# Designing a minibinder against ribosomal silencing factor RsfS

The target is ribosomal silencing factor RsfS from [Eubacterium] brachy.

Target sequence: MNIKETVLFIKEKIEEKKGEDVIIFDIGKKTSIADYMLIASVSNERLLGAVAEYIDDELAELGIHHKNIEGKKESGWILIDYNDIIVNLLTSDMRDKYSIEKIWVDCDRLM

Starting binder: MLRKEFFDPLEELSEYFEDAPMLRFIIRRVEKQGGDPDFDLLKMLYKIAKRFVEKNPLTKPEKELVKKIEEIWEKIEKEDEQ

A model of the two together, with the target as the first chain:
Amino acid sequence: MNIKETVLFIKEKIEEKKGEDVIIFDIGKKTSIADYMLIASVSNERLLGAVAEYIDDELAELGIHHKNIEGKKESGWILIDYNDIIVNLLTSDMRDKYSIEKIWVDCDRLM
Amino acid sequence: MLRKEFFDPLEELSEYFEDAPMLRFIIRRVEKQGGDPDFDLLKMLYKIAKRFVEKNPLTKPEKELVKKIEEIWEKIEKEDEQ
């Protein structure tokens, strides 16, 4: 799978596990940190941990391994670093608090 | 020199915000690249840091760090206008 197919696969897996409001920003034309920034909401901290684990397991089956994971489910925000793809899983409260997608509004949305 | 002056207080500030992993990730990624990051990357980092600062109460040491970061950013912004 290429990078674009991979980020779309991640979106599908998040939605399968009740993740919501998944947005994918194409950031590679504006910055060198990654190609895609994915932001998704989860309803609570327990589900946040479960979705992060599900993504990790599903991608590992395809031979795709995270470089690093930042944050904790108890904080309401987990960031998974897949090099070219940065996955952000947040509880709805944390997403509303920081409105982090507004940083990327000038970037094209893949979806 | 100006890059080091900007990153050191940002890195220190990021340790106060354990619930905001994007700031730590961005700082780490930019530092790992080496060289002199371009203005758009520094601007993005500043906007992210500013958002986290605005959404959290700050102690006196944190406020002094933010003041230092803002002063350095003003210098970076002026240099880019040249």
């Amino acid at each position: 799978m290429n990078i674009k197919e991979t980020v779309l696969f991640i979106k599908e897996k998040i939605e399968e596990k009740k993740g919501e409001d998944v947005i994918i920003f194409d950031i590679g034309k504006k910055t060198s940190i990654a190609d895609y920034m994915l932001i998704a909401s989860v309803s609570n901290e327990r589900l946040l941990g479960a979705v992060a684990e599900y993504i990790d397991d599903e991608l590992a089956e395809l031979g795709i391994h995270h470089k690093n994971i930042e944050g904790k489910k108890e904080s309401g925000w987990i960031l998974i670093d897949y090099n070219d793809i940065i996955v952000n899983l947040l509880t709805s409260d944390m997403r509303d608090k920081y409105s982090i997608e507004k940083i990327w509004v000038d970037c094209d949305r893949l979806m | 020199m100006l890059r080091k002056e900007f990153f050191d207080p940002l890195e220190e500030l990021s340790e106060y915000f354990e619930d905001a992993p994007m700031l730590r990730f961005i700082i780490r990624r930019v530092e790992k690249q080496g060289g002199d990051p371009d203005f758009d990357l520094l601007k993005m980092l500043y906007k992210i840091a500013k958002r986290f600062v605005e959404k959290n109460p700050l102690t006196k040491p944190e406020k002094e760090l933010v003041k230092k970061i803002e002063e350095i950013w003003e210098k970076i912004e002026k240099e880019d206008e040249q």

All structures here are computed, and so is every verdict on whether a substitution helps, hurts or leaves binding alone; nothing is measured.

## Mutant 1: F25R

What does F25R do in the binder's second helix?

Result: Predicted binding is much weaker. F25 rests on the target's strand residues L79, D81 and I86. Arginine still lies there, adding a salt bridge to target D81 and hydrogen bonds to the backbone of target I33 and N83, but binder R29 loses its own bridge to D81. The new residue seems to compete with R29 while putting a charge on a partly hydrophobic patch. The starting design remains the incumbent, the best so far.

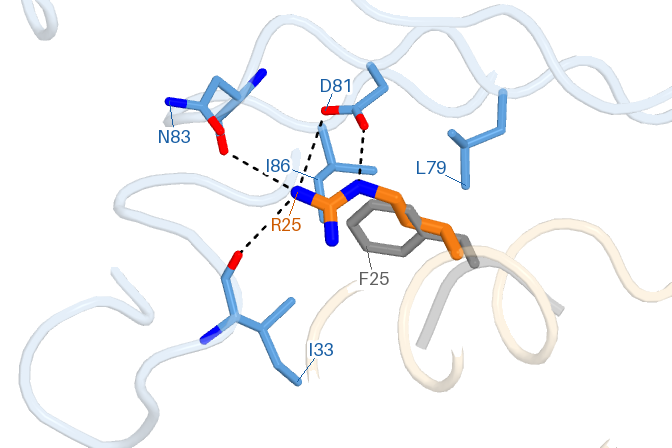
F25R beside target I33, L79, D81, N83 and I86, with the old side chain gray, the new one orange and target residues blue. Only one of the repeated predictions is pictured each time, with dashes for its possible hydrogen bonds; a bond that most other predictions lack is treated as absent in the text.

## Mutant 2: D19N/F52Y

How does the binder respond to D19N in a loop and F52Y in helix 3?

Result: The pair is predicted to be neutral. D19 touches target M94 and forms a salt bridge with target K97; the uncharged asparagine instead hydrogen-bonds to target Y98 and leans against it. Tyrosine at 52 keeps the phenylalanine's contacts with target W77 and Y98. Gains and losses may simply balance, and neither substitution is kept.

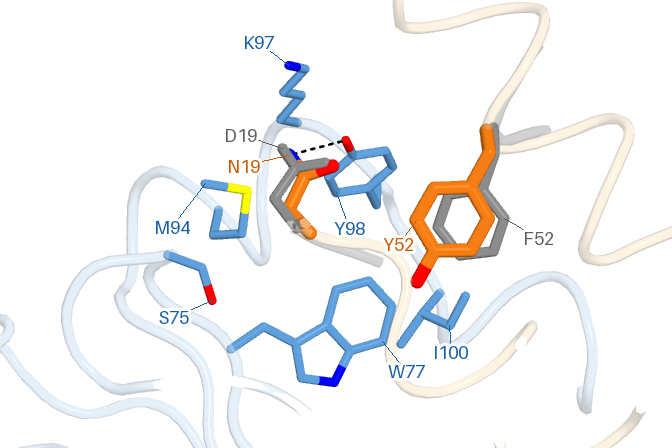
D19N/F52Y with target W77, M94, K97 and Y98.

## Mutant 3: M22Q/K55D

What follows from M22Q in helix 2 together with K55D in helix 3?

Result: Predicted affinity decreases sharply, and the model cannot place the binder reliably. In the incumbent, M22 sits against target W77, while K55 lies along target K97 and Y98. Glutamine is a more polar neighbour for a tryptophan, and aspartate lacks lysine's long carbon chain. Either could be responsible.

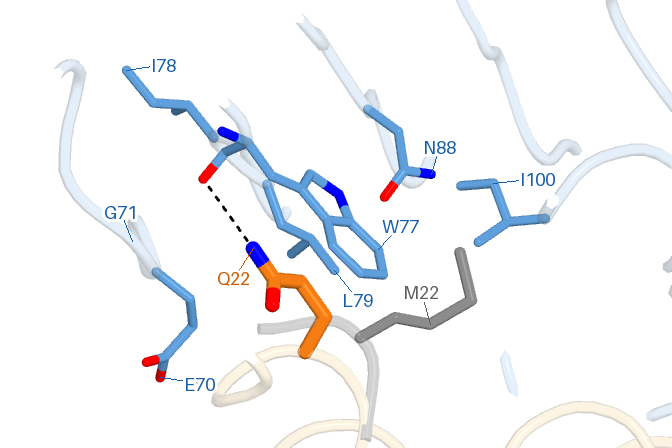
M22Q shown with target E70, W77, L79 and I100.

## Mutant 4: A20Y/K55E

Does anything change with A20Y, in the loop before helix 2, and K55E?

Result: Predicted binding stays about the same. A20 only grazes target W77 and Y98, whereas tyrosine presses against both and reaches target I100. Binder F52, however, loses touch with W77, which may offset the gain. Glutamate at 55 preserves the contacts with target K97 and Y98, suggesting that a positive charge is dispensable there. The incumbent stays.

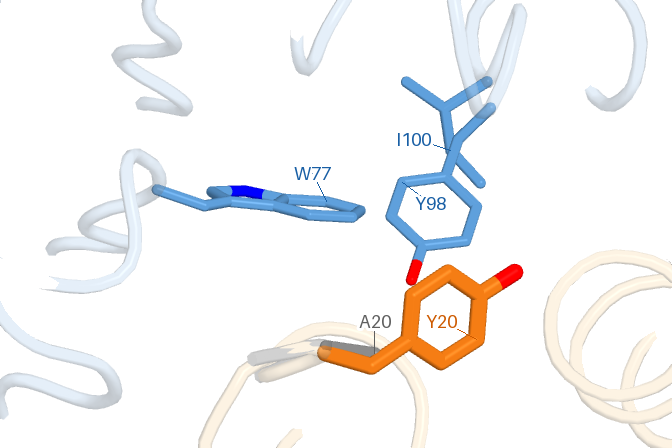
A20Y among target W77, Y98 and I100.

## Mutant 5: D19V/P21A

What is the effect of D19V combined with P21A in helix 2?

Result: The combination is predicted to be deleterious. The P21 ring nestles against target E70, G71, W77 and L79, of which alanine retains only E70. Valine at 19 touches target S75, M94 and Y98 but gives up the salt bridge to target K97. Mutant 2 tolerates losing that bridge, so the proline is a plausible suspect, though this pair cannot settle it.

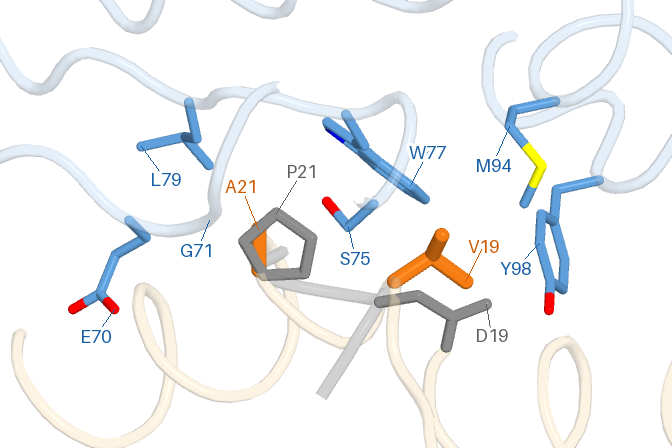
P21A and D19V with target E70, G71, S75, W77, L79, M94 and Y98.

## Mutant 6: F25Y/R29W

How do F25Y and R29W, a turn apart on helix 2, fare?

Result: Predicted binding is far weaker, with no dependable bound arrangement. R29 normally pairs with target D81 and hydrogen-bonds to the backbone of target I33 and N83, a network tryptophan cannot reproduce. Tyrosine also brings a hydroxyl toward target L79 and I86, where F25 sits. The two effects cannot be separated.

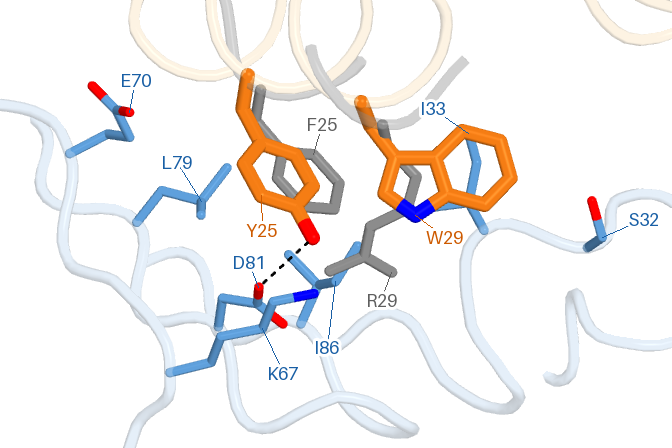
F25Y/R29W near target I33, L79, D81 and I86.

## Mutant 7: R24A

What happens when R24A shortens a side chain on helix 2?

Result: Predicted affinity increases. R24 forms a salt bridge with target E70, while alanine makes no lasting contact, and binder F25 now touches E70. The contacts do not fully explain the gain. Binder R28 already pairs with E70, so R24 may be redundant, and alanine generally favors a helix. The R24A mutant becomes the incumbent.

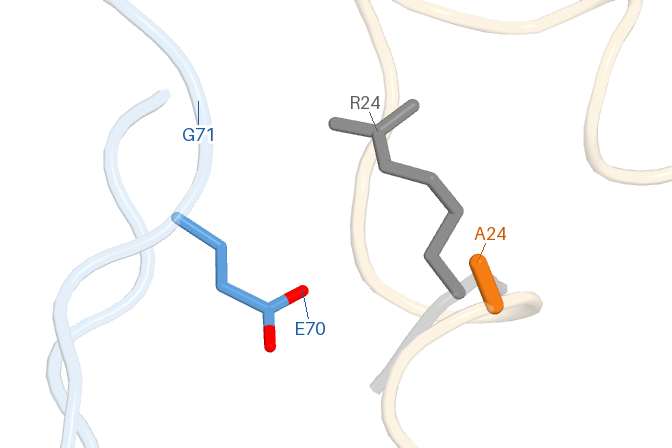
R24A next to target E70 and G71.

## Mutant 8: K47V

What does K47V in helix 3 do to the incumbent?

Result: The substitution is predicted to be strongly deleterious. K47 only brushes target D106, and valine gains a contact with target I103. Elsewhere, binder A20 leaves target W77 and Y98, and binder M22 trades target I100 for M37. The local contacts do not account for so large a drop. Valine's poor fit in helices, or the loss of a positive charge near D106, may contribute.

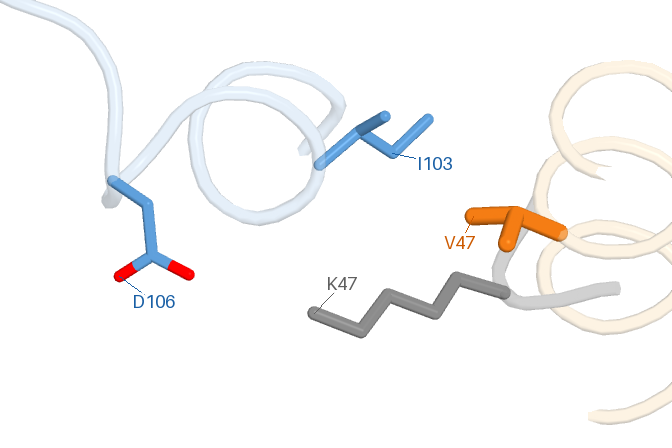
K47V with target I103 and D106.

## Mutant 9: R29D/K55W

How does R29D in helix 2 play out alongside K55W in helix 3?

Result: Predicted affinity falls steeply, and the binder's position becomes uncertain. Aspartate replaces the partner of target D81 with a like charge, probably too short to reach the backbone groups that R29 holds. Tryptophan adds bulk where K55 meets target K97 and Y98. Charge repulsion is an appealing explanation, but crowding cannot be excluded.

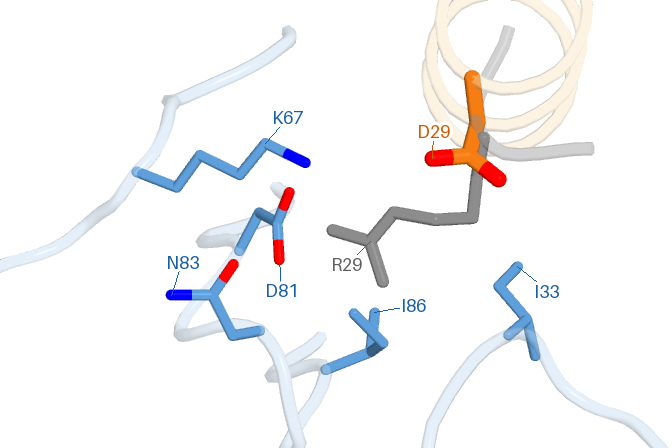
R29D with target I33, K67, D81, N83 and I86.

## Mutant 10: A20V/R29N

What comes of pairing A20V with R29N?

Result: Again, predicted binding is much weaker and no trustworthy complex emerges. Asparagine can donate hydrogen bonds, but it lacks arginine's reach and its charge for target D81. In this incumbent, A20 sits directly against target W77 and Y98, so the branched valine could also be a poor fit.

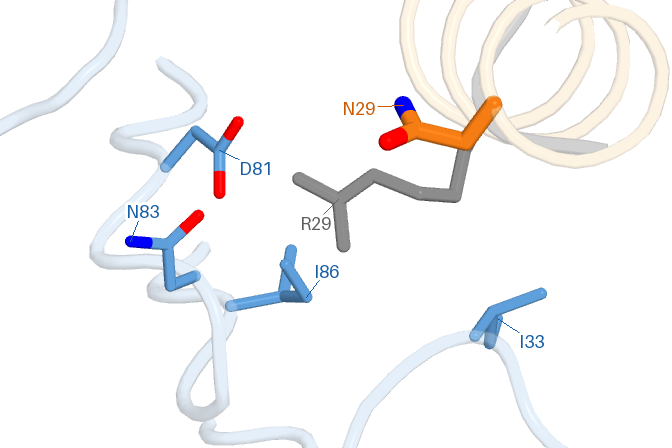
R29N, with the mutant laid onto the earlier design's pose, near target I33, D81, N83 and I86.

## Mutant 11: K55A/N56D

What do K55A and N56D do where helix 3 runs into a loop?

Result: Together they are predicted to be beneficial. Alanine keeps K55's contact with target Y98 but lets go of target K97. Aspartate replaces N56's hydrogen bonds to those residues with a salt bridge to K97. Binder K47 also gains a hydrogen bond to the backbone of target I103. Removing a positive charge and adding a negative one plausibly suits the target's lysine, though neither substitution is tested alone. Both join R24A in the incumbent.

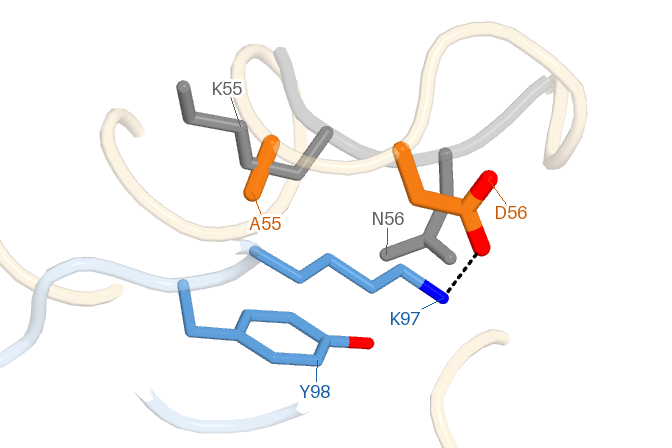
K55A/N56D beside target K97 and Y98.

## Mutant 12: R29L/D56E

How does the new incumbent take R29L with D56E?

Result: Predicted affinity decreases greatly. Leucine still touches target I33 but loses R29's backbone hydrogen bonds and its bridge to target D81. Glutamate at 56 maintains the bridge to target K97 and adds a hydrogen bond to target Y98. That points to R29L as the likelier cause, consistent with the other replacements of R29, although each has a companion substitution.

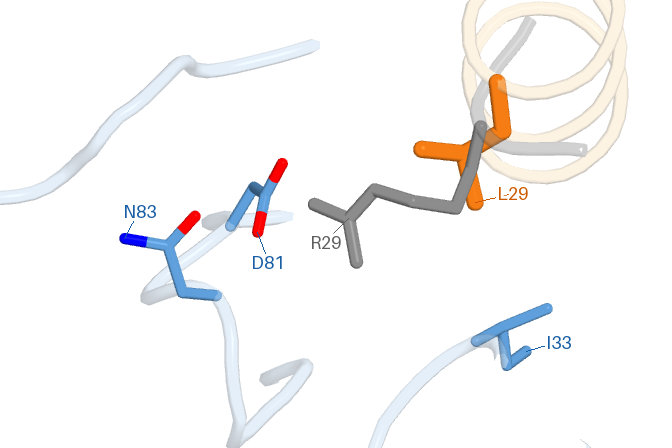
R29L near target I33, D81 and N83.

## Mutant 13: A20Y

What does A20Y do as a single substitution in this incumbent?

Result: Predicted binding is far weaker. A20 is tucked against target W77 and Y98, but tyrosine finds no stable contact, and binder Q33 loses its hydrogen bonds to target S32. The same tyrosine is accommodated in mutant 4, with different residues at binder positions 24, 55 and 56. Its effect therefore seems to depend on the surrounding design, and size alone does not explain it.

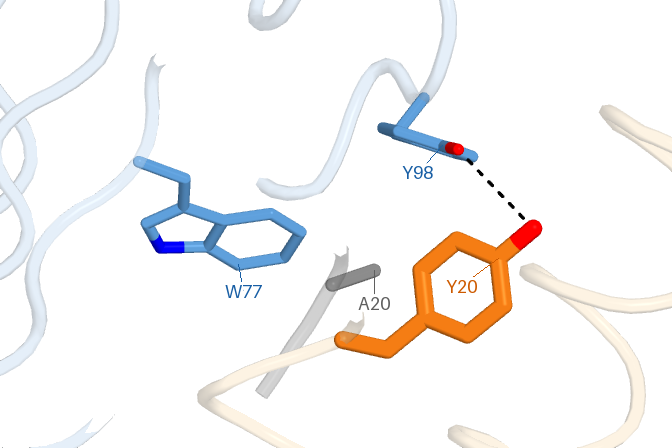
A20Y with target W77 and Y98.

## Mutant 14: A20S/Q33N

What is the outcome of A20S together with Q33N in helix 2?

Result: This pair is predicted to be strongly deleterious. Serine does not sustain alanine's contacts with target W77 and Y98. Asparagine, one carbon shorter than glutamine, loses the hydrogen bonds to the side chain and backbone of target S32. Added polarity at 20 and reduced reach at 33 are both possible causes.

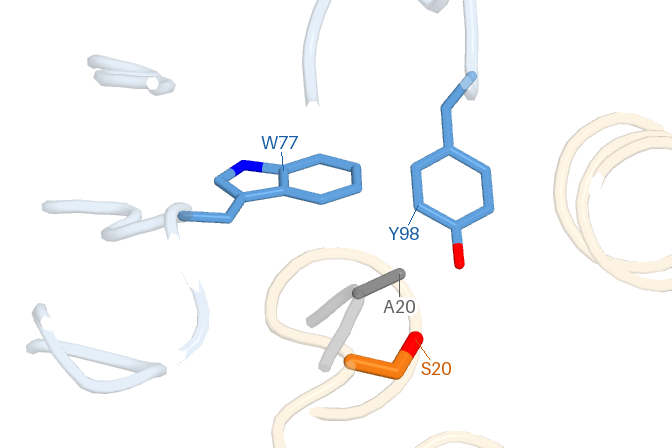
A20S beside target W77 and Y98.

## Mutant 15: L41V/M44Y

How do L41V and M44Y, both on helix 3, affect the design?

Result: Predicted binding is stronger. L41 only skims the target's T31–I33 loop, while valine settles against I33. M44 touches target I33 and W104; tyrosine leaves I33 but spans target K30, T31, W104, D106 and C107, and hydrogen-bonds to D106. Binder K43 also gains a salt bridge to D106. A broad ring with a polar tip seems well suited to this mixed surface, though the credit belongs to the pair. Both substitutions enter the incumbent.

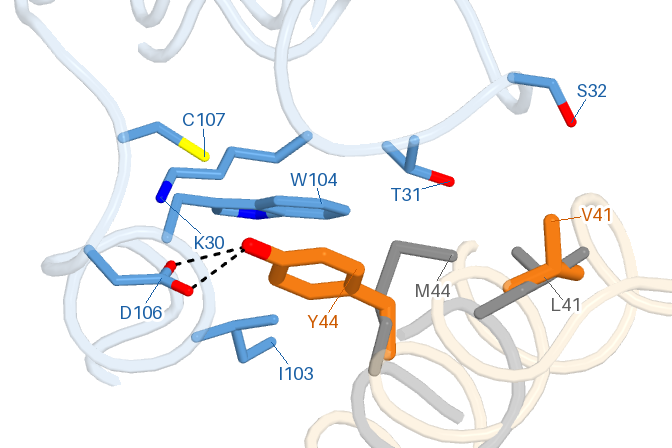
L41V/M44Y with target K30, T31, S32, W104, D106 and C107.

## Mutant 16: V41Y

What does V41Y do beside the target's loop?

Result: Predicted affinity decreases. Tyrosine keeps valine's contact with target I33 and extends to S32, but the bridge from binder K43 to target D106 disappears. The larger ring may nudge helix 3 out of its preferred position, so valine stays.

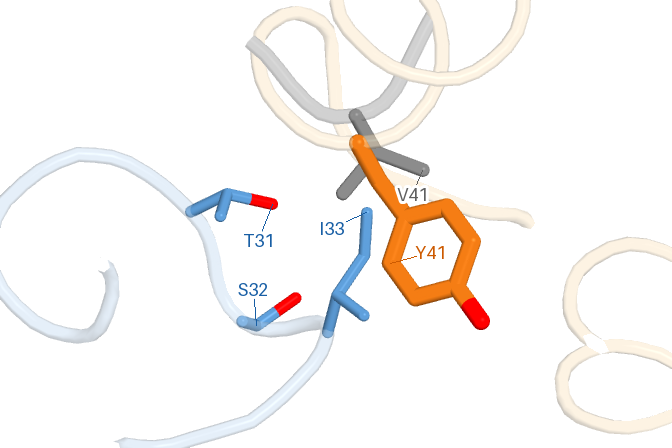
V41Y against target T31, S32 and I33.

## What RsfS wants from a binder

The best design is mutant 15, which carries R24A/L41V/M44Y/K55A/N56D. Its predicted binding is much stronger than the starting design's, and its interface is modelled with confidence.

Final binder: MLRKEFFDPLEELSEYFEDAPMLAFIIRRVEKQGGDPDFDVLKYLYKIAKRFVEADPLTKPEKELVKKIEEIWEKIEKEDEQ

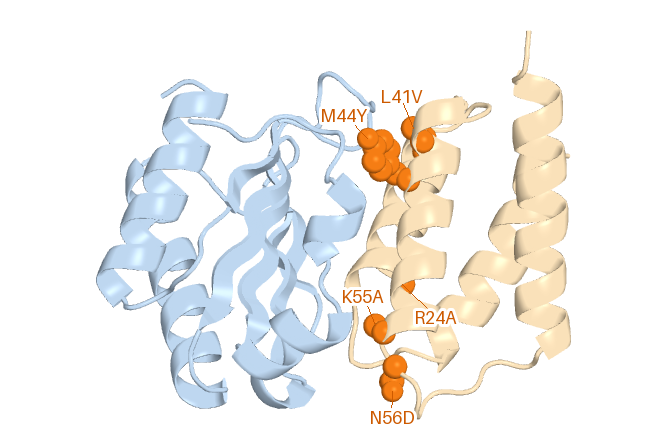
The final complex, with the target pale blue, the binder pale orange and side chains that differ from the start as orange spheres.

The predictions favor a nonpolar core: binder P21, M22 and F25 over the target's strands around W77, L79 and I86, with A20 and F52 against target W77 and Y98. At its edge, they favor arginine at 29, whose length and charge engage target D81 and the nearby backbone. Binder R28 pairs with target E70, leaving position 24 free to be alanine.

Along helix 3, the preferred combination is a compact valine at 41 against target I33, tyrosine at 44 over target W104 and D106, and lysine at 47, which, like K43, ends up paired with D106. Alanine at 55 and aspartate at 56 suit the region around target K97 and Y98.

The models argue against arginine at 25, valine at 47 and tyrosine at 41, and tyrosine at 20 is unreliable. Replacing R29, trimming P21, shortening Q33 or making position 20 or 22 polar also looks risky, although that evidence comes only from paired substitutions.